The target is the immunity protein Imm1 from Amycolatopsis.

Target sequence: MLNAELFIDAAHEHRLRLLAERVVEQLRVAGFAVPATATEAGGVEVEVKKMRYAPGVFLHWYVHPSWIRQVVGHTIAGESDHPDTLRFGAVEAAMEEALVKVVQALGFTAHHHEYPDWSGWEVRDPAEEQETP

Starting nanobody (VHH) sequence: QVQLVESGGGLVQAGGSLRLSCGASGTGFFVYSMGWYRQASGKQRELVASIRNSGIAHYADSVKGRFTISRDNAKNTVYLQMNSLKPEDTAVYYCKAVVYTLFGRDNYWGQGTQVTVSS

The predicted pose of the binder on its target:
Amino acid sequence: MLNAELFIDAAHEHRLRLLAERVVEQLRVAGFAVPATATEAGGVEVEVKKMRYAPGVFLHWYVHPSWIRQVVGHTIAGESDHPDTLRFGAVEAAMEEALVKVVQALGFTAHHHEYPDWSGWEVRDPAEEQETP
Amino acid sequence: QVQLVESGGGLVQAGGSLRLSCGASGTGFFVYSMGWYRQASGKQRELVASIRNSGIAHYADSVKGRFTISRDNAKNTVYLQMNSLKPEDTAVYYCKAVVYTLFGRDNYWGQGTQVTVSS
């Protein structure tokens, strides 16, 4: 179990979870699938990260894992330029762009982060002010 | 499983250029994203540039306009064209790949290649 000093405090985590709930609700109303486990079902994942050095509400788009398995199969067969692989990339890019544009239209801001072990889009509510740095 | 081989590092004068390349070899994977990170002595490893199989690229602010990332999906190879190099660009440059296998998603790192920019 990591030291409690490695995580944000409970009040901060609660604020992030409330933000995440609002984002999920508004994305569903806008027509996105936001399932319980997007890595298994495809769709949008809205994740609360609570590590003190990179806390926030983050968005990810996932294609259905059956498509990932097909694309991996094509690379095993030496067919890395297969049409399914090209469509996978195009669809993923289009859905990510749409997701970002929709959250911005809903009144949030979106900020791309690229860390050594992960990347994603952080969502913030500009109506909420952070009192501590 | 996945092996990343970097090349193209070296010593260059300020204002010069270098081109890094990194190839991913092995079987049973789909390369979702490739990119370059750098680590200067005593500092944390930081993003330089990344590019997805779709061609979407992201750059650190400190290299925008000077560095260009590109990728050849058929060869699973990523390139970093570094122009207008500054002494501050001196670092070990690491190739990173994010891949999917039949068992999930994983990250792989290269061994690193030294880039030294002298004034």

Every structure and outcome here is a computational prediction, not an assay result.

The first variant puts leucine in place of Tyr100 (numbered sequentially along the chain), a CDR3 residue that rests on target Ile68. The substitution is computed to be neutral, and the starting design remains the parent, the best design so far. Leucine meets target Ile68 and Phe88, so the aromatic ring appears dispensable.

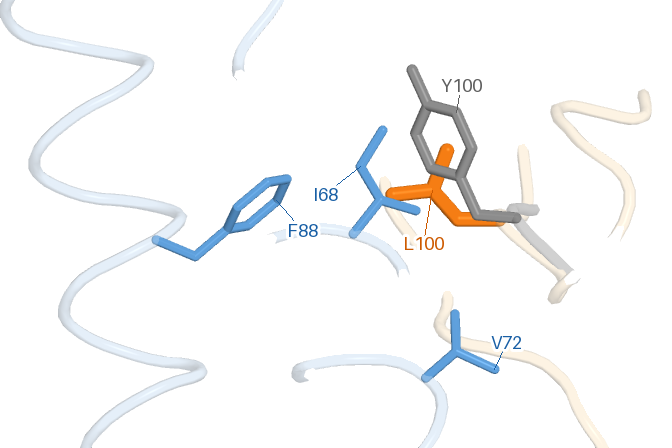
Leucine in place of Tyr100, with the old side chain gray, the new one orange, and target Ile68, Val72 and Phe88 blue. In every panel, a dashed line is a polar contact in that particular model; the discussion ignores those that don't recur across predictions.

The next variant has leucine in place of Arg52 and histidine in place of Asn53 in CDR2, with phenylalanine for Tyr100 and glycine for Asn107 in CDR3. Arg52 forms salt bridges with target Glu92 and Glu96, while both asparagines only graze the target. The combination is computed to be strongly unfavorable. No reliable pose emerges, so contacts cannot identify the cause.

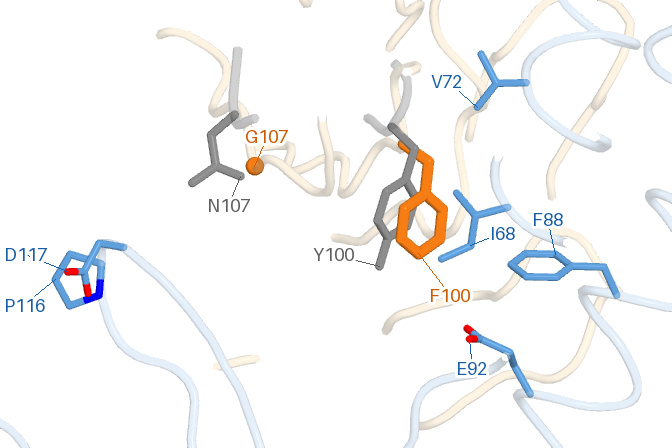
Phenylalanine in place of Tyr100 and glycine in place of Asn107, with target Ile68, Phe88, Pro116 and Asp117.

Histidine in place of Tyr32 alters a CDR1 residue that lies against target Glu92 and hydrogen-bonds to it. This is computed to be favorable, and the variant becomes the parent. Histidine scarcely reaches that glutamate, but binder Tyr100 now hydrogen-bonds to it, and binder Lys96 gains a bond to the backbone of target Tyr115. The smaller ring may let other residues settle closer.

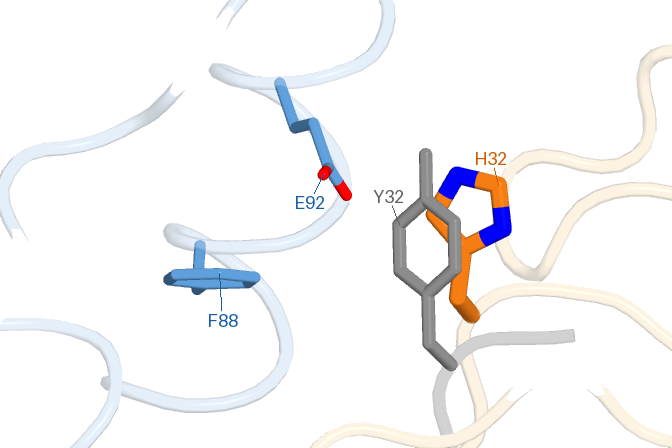
Histidine in place of Tyr32, with target Phe88 and Glu92.

Phenylalanine in place of Asn53 comes next, with aspartate for Phe103 and isoleucine for Asn107. In the parent, Asn53 brushes target Gly89 and Glu92, Phe103 has no lasting contact, and Asn107 hydrogen-bonds to the backbone of target Asp117. Computed to be favorable, the set is carried forward. Phe53 lies on target Thr85 and Leu86, Ile107 leans on target Asp117, and Asp103 remains free. Binder His32 also gains a hydrogen bond to target Glu92. Covering the helix with a ring plausibly helps, though this variant does not isolate that effect.

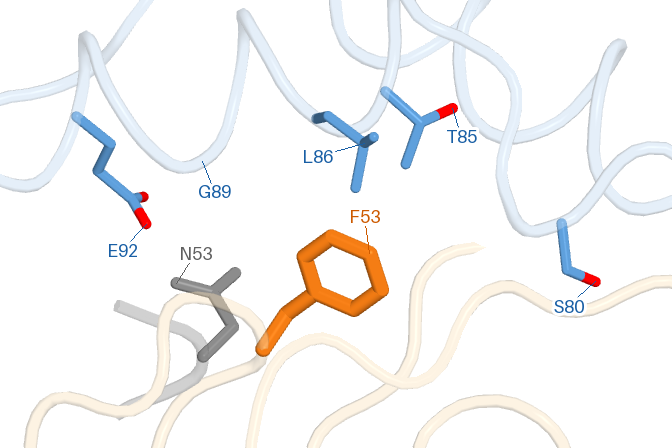
Phenylalanine in place of Asn53, with target Thr85, Leu86 and Gly89.

Another variant combines isoleucine in place of Gly28, leucine for Phe30, aspartate for Arg52 and arginine for Leu102. In CDR1, Phe30 nestles among target Val71, Val72, Thr85 and Phe88. Leu102 covers target Val72 and Ile76, which Gly28 skims, and Arg52 holds its salt bridges. The result is computed to be strongly unfavorable, with no dependable pose. An acid near glutamates and a charge on a nonpolar patch could both be costly, as could losing the ring.

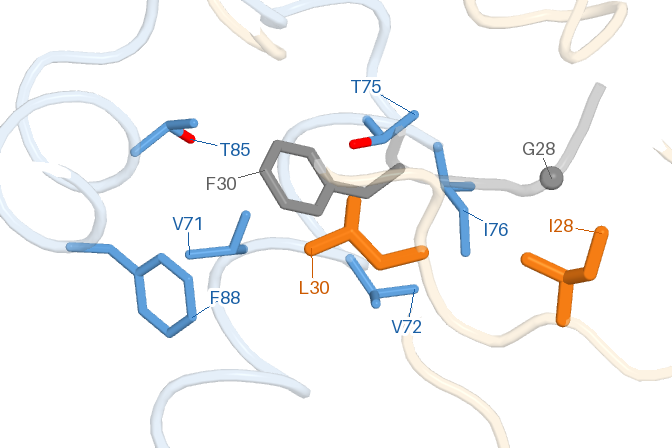
Leucine in place of Phe30 and isoleucine in place of Gly28, with target Val71, Val72, Ile76 and Phe88.

Glycine in place of Ser54 is joined by isoleucine for Ala57, phenylalanine for Tyr100 and serine for Arg105. Ser54 sits against target Gly89 and Tyr100 against target Ile68; the others make no persistent contact. Together they are computed to be favorable, giving a new parent. Phe100 keeps the tyrosine's contact, Gly54 touches only lightly, and Ile57 and Ser105 stay unengaged. Binder Ile56 and His58 newly reach target Glu96 and Trp121, respectively, suggesting a better seated CDR2, although no single substitution can be credited.

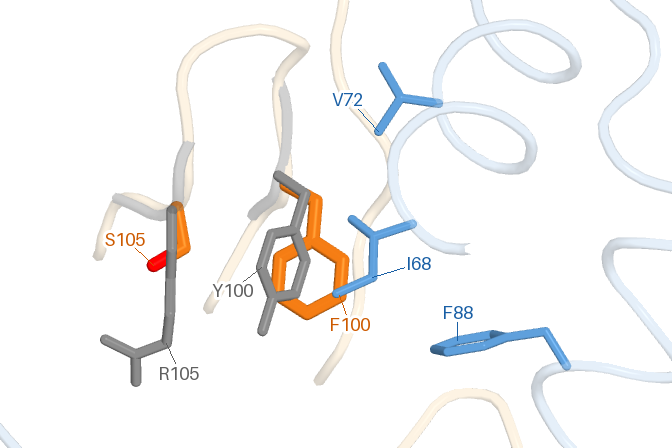
Phenylalanine in place of Tyr100 and serine in place of Arg105, with target Ile68, Val72 and Phe88.

Isoleucine in place of Leu102 reshapes the CDR3 side chain lying on target Val72 and Ile76. The effect is computed to be neutral, and leucine stays. Isoleucine only grazes the valine, so close packing here seems to add little.

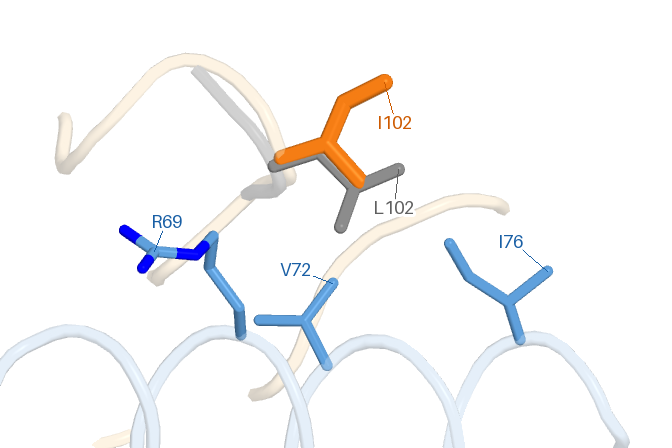
Isoleucine in place of Leu102, with target Arg69, Val72 and Ile76.

Lysine in place of Arg52 changes the residue that, in this parent, pairs with target Glu96. It is computed to be neutral and is not adopted. Lysine forms the same salt bridge, consistent with one long cation standing in for another.

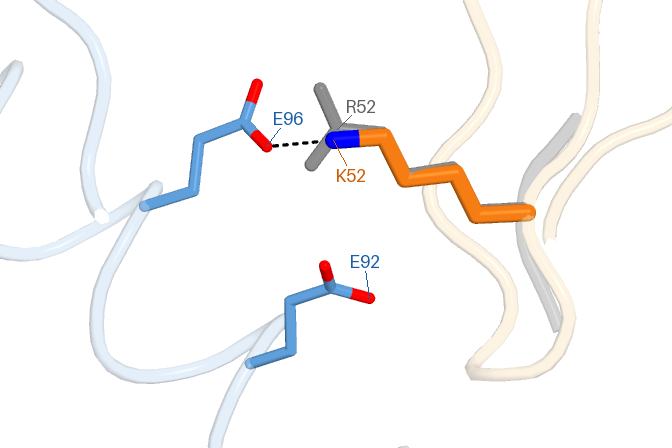
Lysine in place of Arg52, with target Glu92 and Glu96.

Threonine in place of Gly28 adds a side chain where CDR1 skims target Ile76. The variant is computed to be no better or worse, and the parent stands. Contact remains marginal, as expected at the rim of an interface.

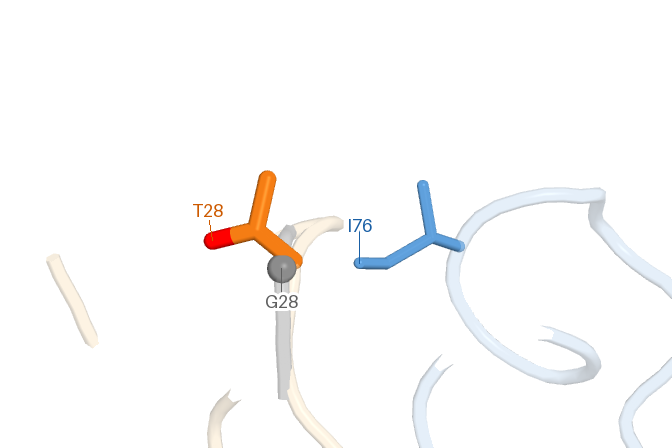
Threonine in place of Gly28, with target Ile76.

The following variant carries serine in place of Arg52, valine for Gly54, arginine for Lys96 and tryptophan for Phe100. On the target, these binder residues respectively pair with Glu96, brush Gly89 and Ala93, bond to the backbone of Tyr115 and Pro116, and rest on Ile68. The set is computed to be strongly unfavorable. The salt bridge and the bond to target Tyr115 disappear, while Val54 presses on target Gly89 and Trp100 spreads over target Val63, Ile68 and Val71. Binder Phe30 and His32 both lose their packing on target Phe88, so the added bulk may displace CDR1.

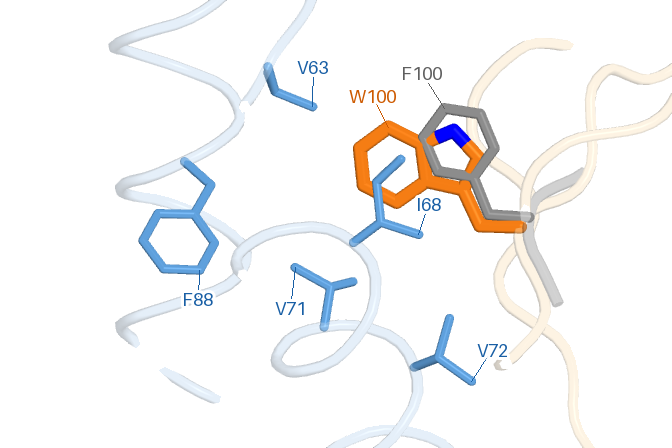
Tryptophan in place of Phe100, with target Val63, Ile68, Val71 and Phe88.

Tryptophan in place of Phe30, isoleucine for Phe100 and glutamate for Leu102 alter residues that together cover target Ile68, Val71, Val72, Ile76, Thr85 and Phe88. This variant is computed to be strongly unfavorable. Trp30 retains only target Val71 and Phe88, while Ile100 and Glu102 make glancing contact. An oversized ring or a carboxylate beside nonpolar surface may be responsible, but their effects cannot be separated.

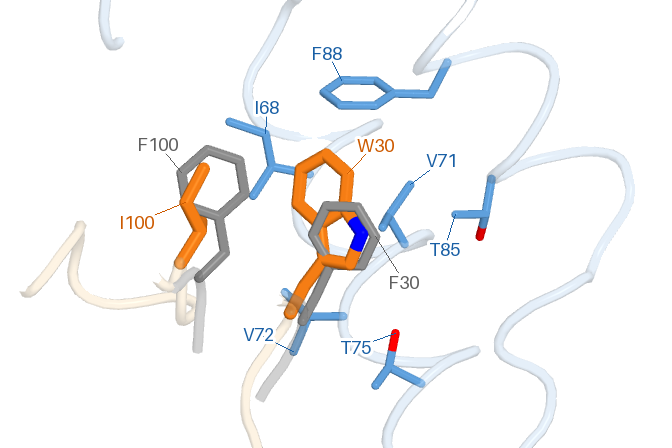
Tryptophan in place of Phe30 and isoleucine in place of Phe100, with target Ile68, Val71, Val72 and Phe88.

Valine in place of Phe53 removes the ring lying across target Thr85, Leu86 and Gly89. The substitution is computed to be unfavorable. Valine meets target Phe88 instead, and binder Ile56 and His58 lose target Glu96 and Trp121. A broad ring probably fills the space over the helix's glycine better than a short, branched side chain does.

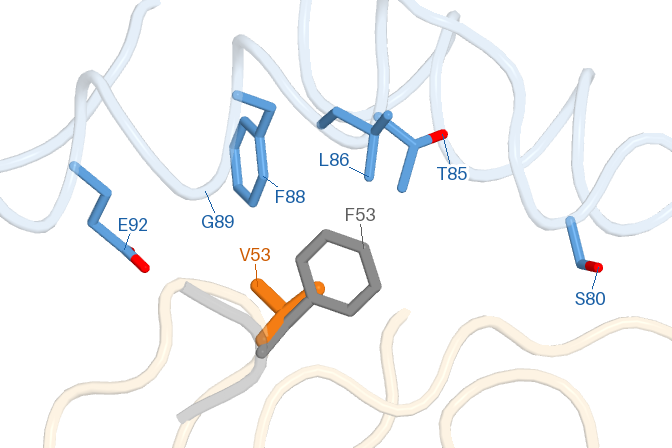
Valine in place of Phe53, with target Thr85, Leu86, Phe88 and Gly89.

Leucine in place of Phe30 now appears alone, at the site lined by target Val71, Val72, Thr85 and Phe88. It is computed to be unfavorable. Leucine only brushes these residues, and binder His32 loses its packing on target Phe88. Hydrophobicity alone seems insufficient without the reach and flat face of phenylalanine.

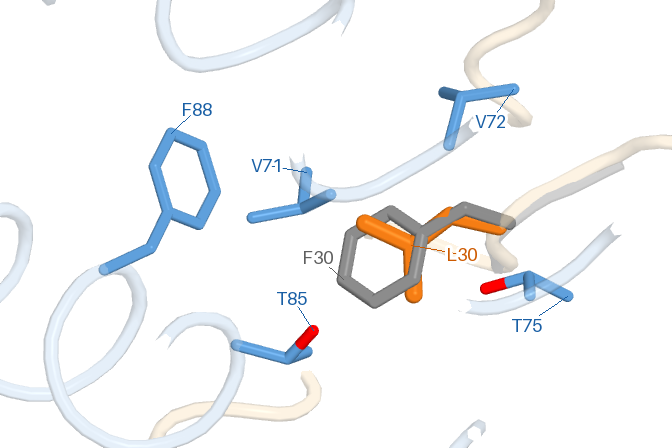
Leucine in place of Phe30, with target Val71, Val72, Thr85 and Phe88.

Tyrosine in place of Phe29 accompanies lysine for Arg52 and alanine for Phe100. Phe29 grazes target Thr75, Arg52 pairs with target Glu96, and Phe100 rests on target Ile68. The combination is computed to be neutral, leaving the parent in place. Tyr29 stays peripheral, Lys52 keeps the salt bridge, and Ala100 hardly reaches the target, which suggests that packing from position 100 contributes little.

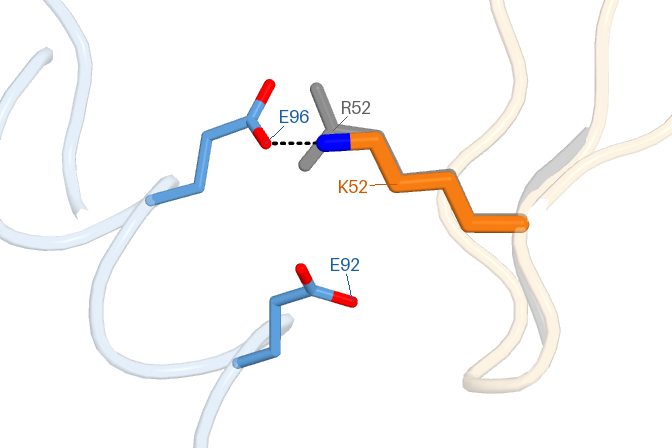
Lysine in place of Arg52, with target Glu92 and Glu96.

Tyrosine in place of Arg52 removes the charge paired with target Glu96. The change is computed to be neutral and is not kept. The salt bridge is gone, and tyrosine only skims target Glu114 and Ser119. The contacts do not explain this tolerance, but it cautions against blaming earlier losses on the missing salt bridge alone.

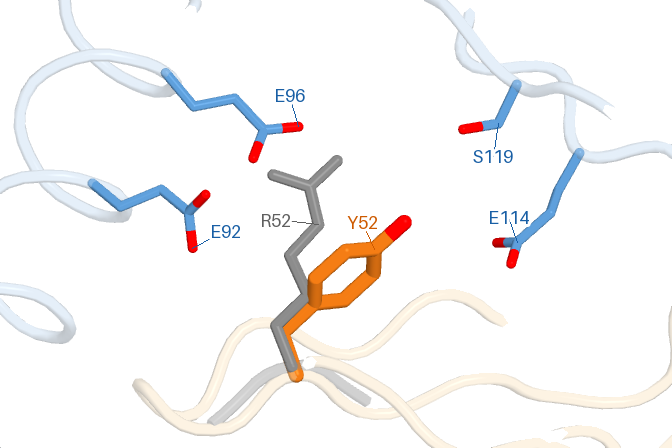
Tyrosine in place of Arg52, with target Glu92, Glu96, Glu114 and Ser119.

The best design is the sixth variant, which carries His32, Phe53, Gly54, Ile57, Phe100, Asp103, Ser105 and Ile107. It is computed to be far more favorable than the start, with a confidently predicted interface.

Final sequence: QVQLVESGGGLVQAGGSLRLSCGASGTGFFVHSMGWYRQASGKQRELVASIRFGGIIHYADSVKGRFTISRDNAKNTVYLQMNSLKPEDTAVYYCKAVVFTLDGSDIYWGQGTQVTVSS

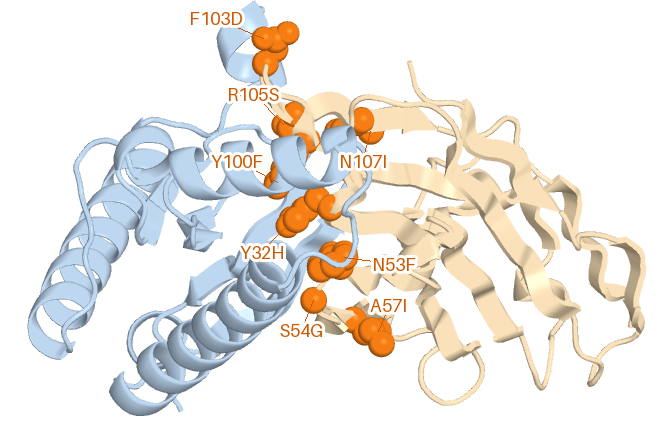
The whole final complex, with the target pale blue, the binder pale orange, and side chains that differ from the start as orange spheres.

Against Imm1, the predictions favor phenylalanine at two binder positions facing the helices: 30, among target Val71, Val72, Thr85 and Phe88, and 53, over target Thr85, Leu86 and Gly89. They prefer histidine to tyrosine at 32, beside target Phe88 and Glu92. The modelled interface also has binder Tyr37, Ser50 and Lys96 hydrogen-bonding to the target stretch from Glu114 to Pro116, with packing from binder Leu47, Ile56, His58, Ile107 and Trp109, though none of these is varied alone.

There is more latitude at 52, which accepts arginine, lysine or tyrosine, at 100, which tolerates side chains from alanine to tyrosine, and at 102, which takes leucine or isoleucine. The predictions disfavor smaller aliphatic residues at 30 and 53. Less certainly, because these appear only in combinations, they argue against tryptophan at 30 or 100, a charge at 102, arginine at 96, and aspartate, serine or leucine at 52.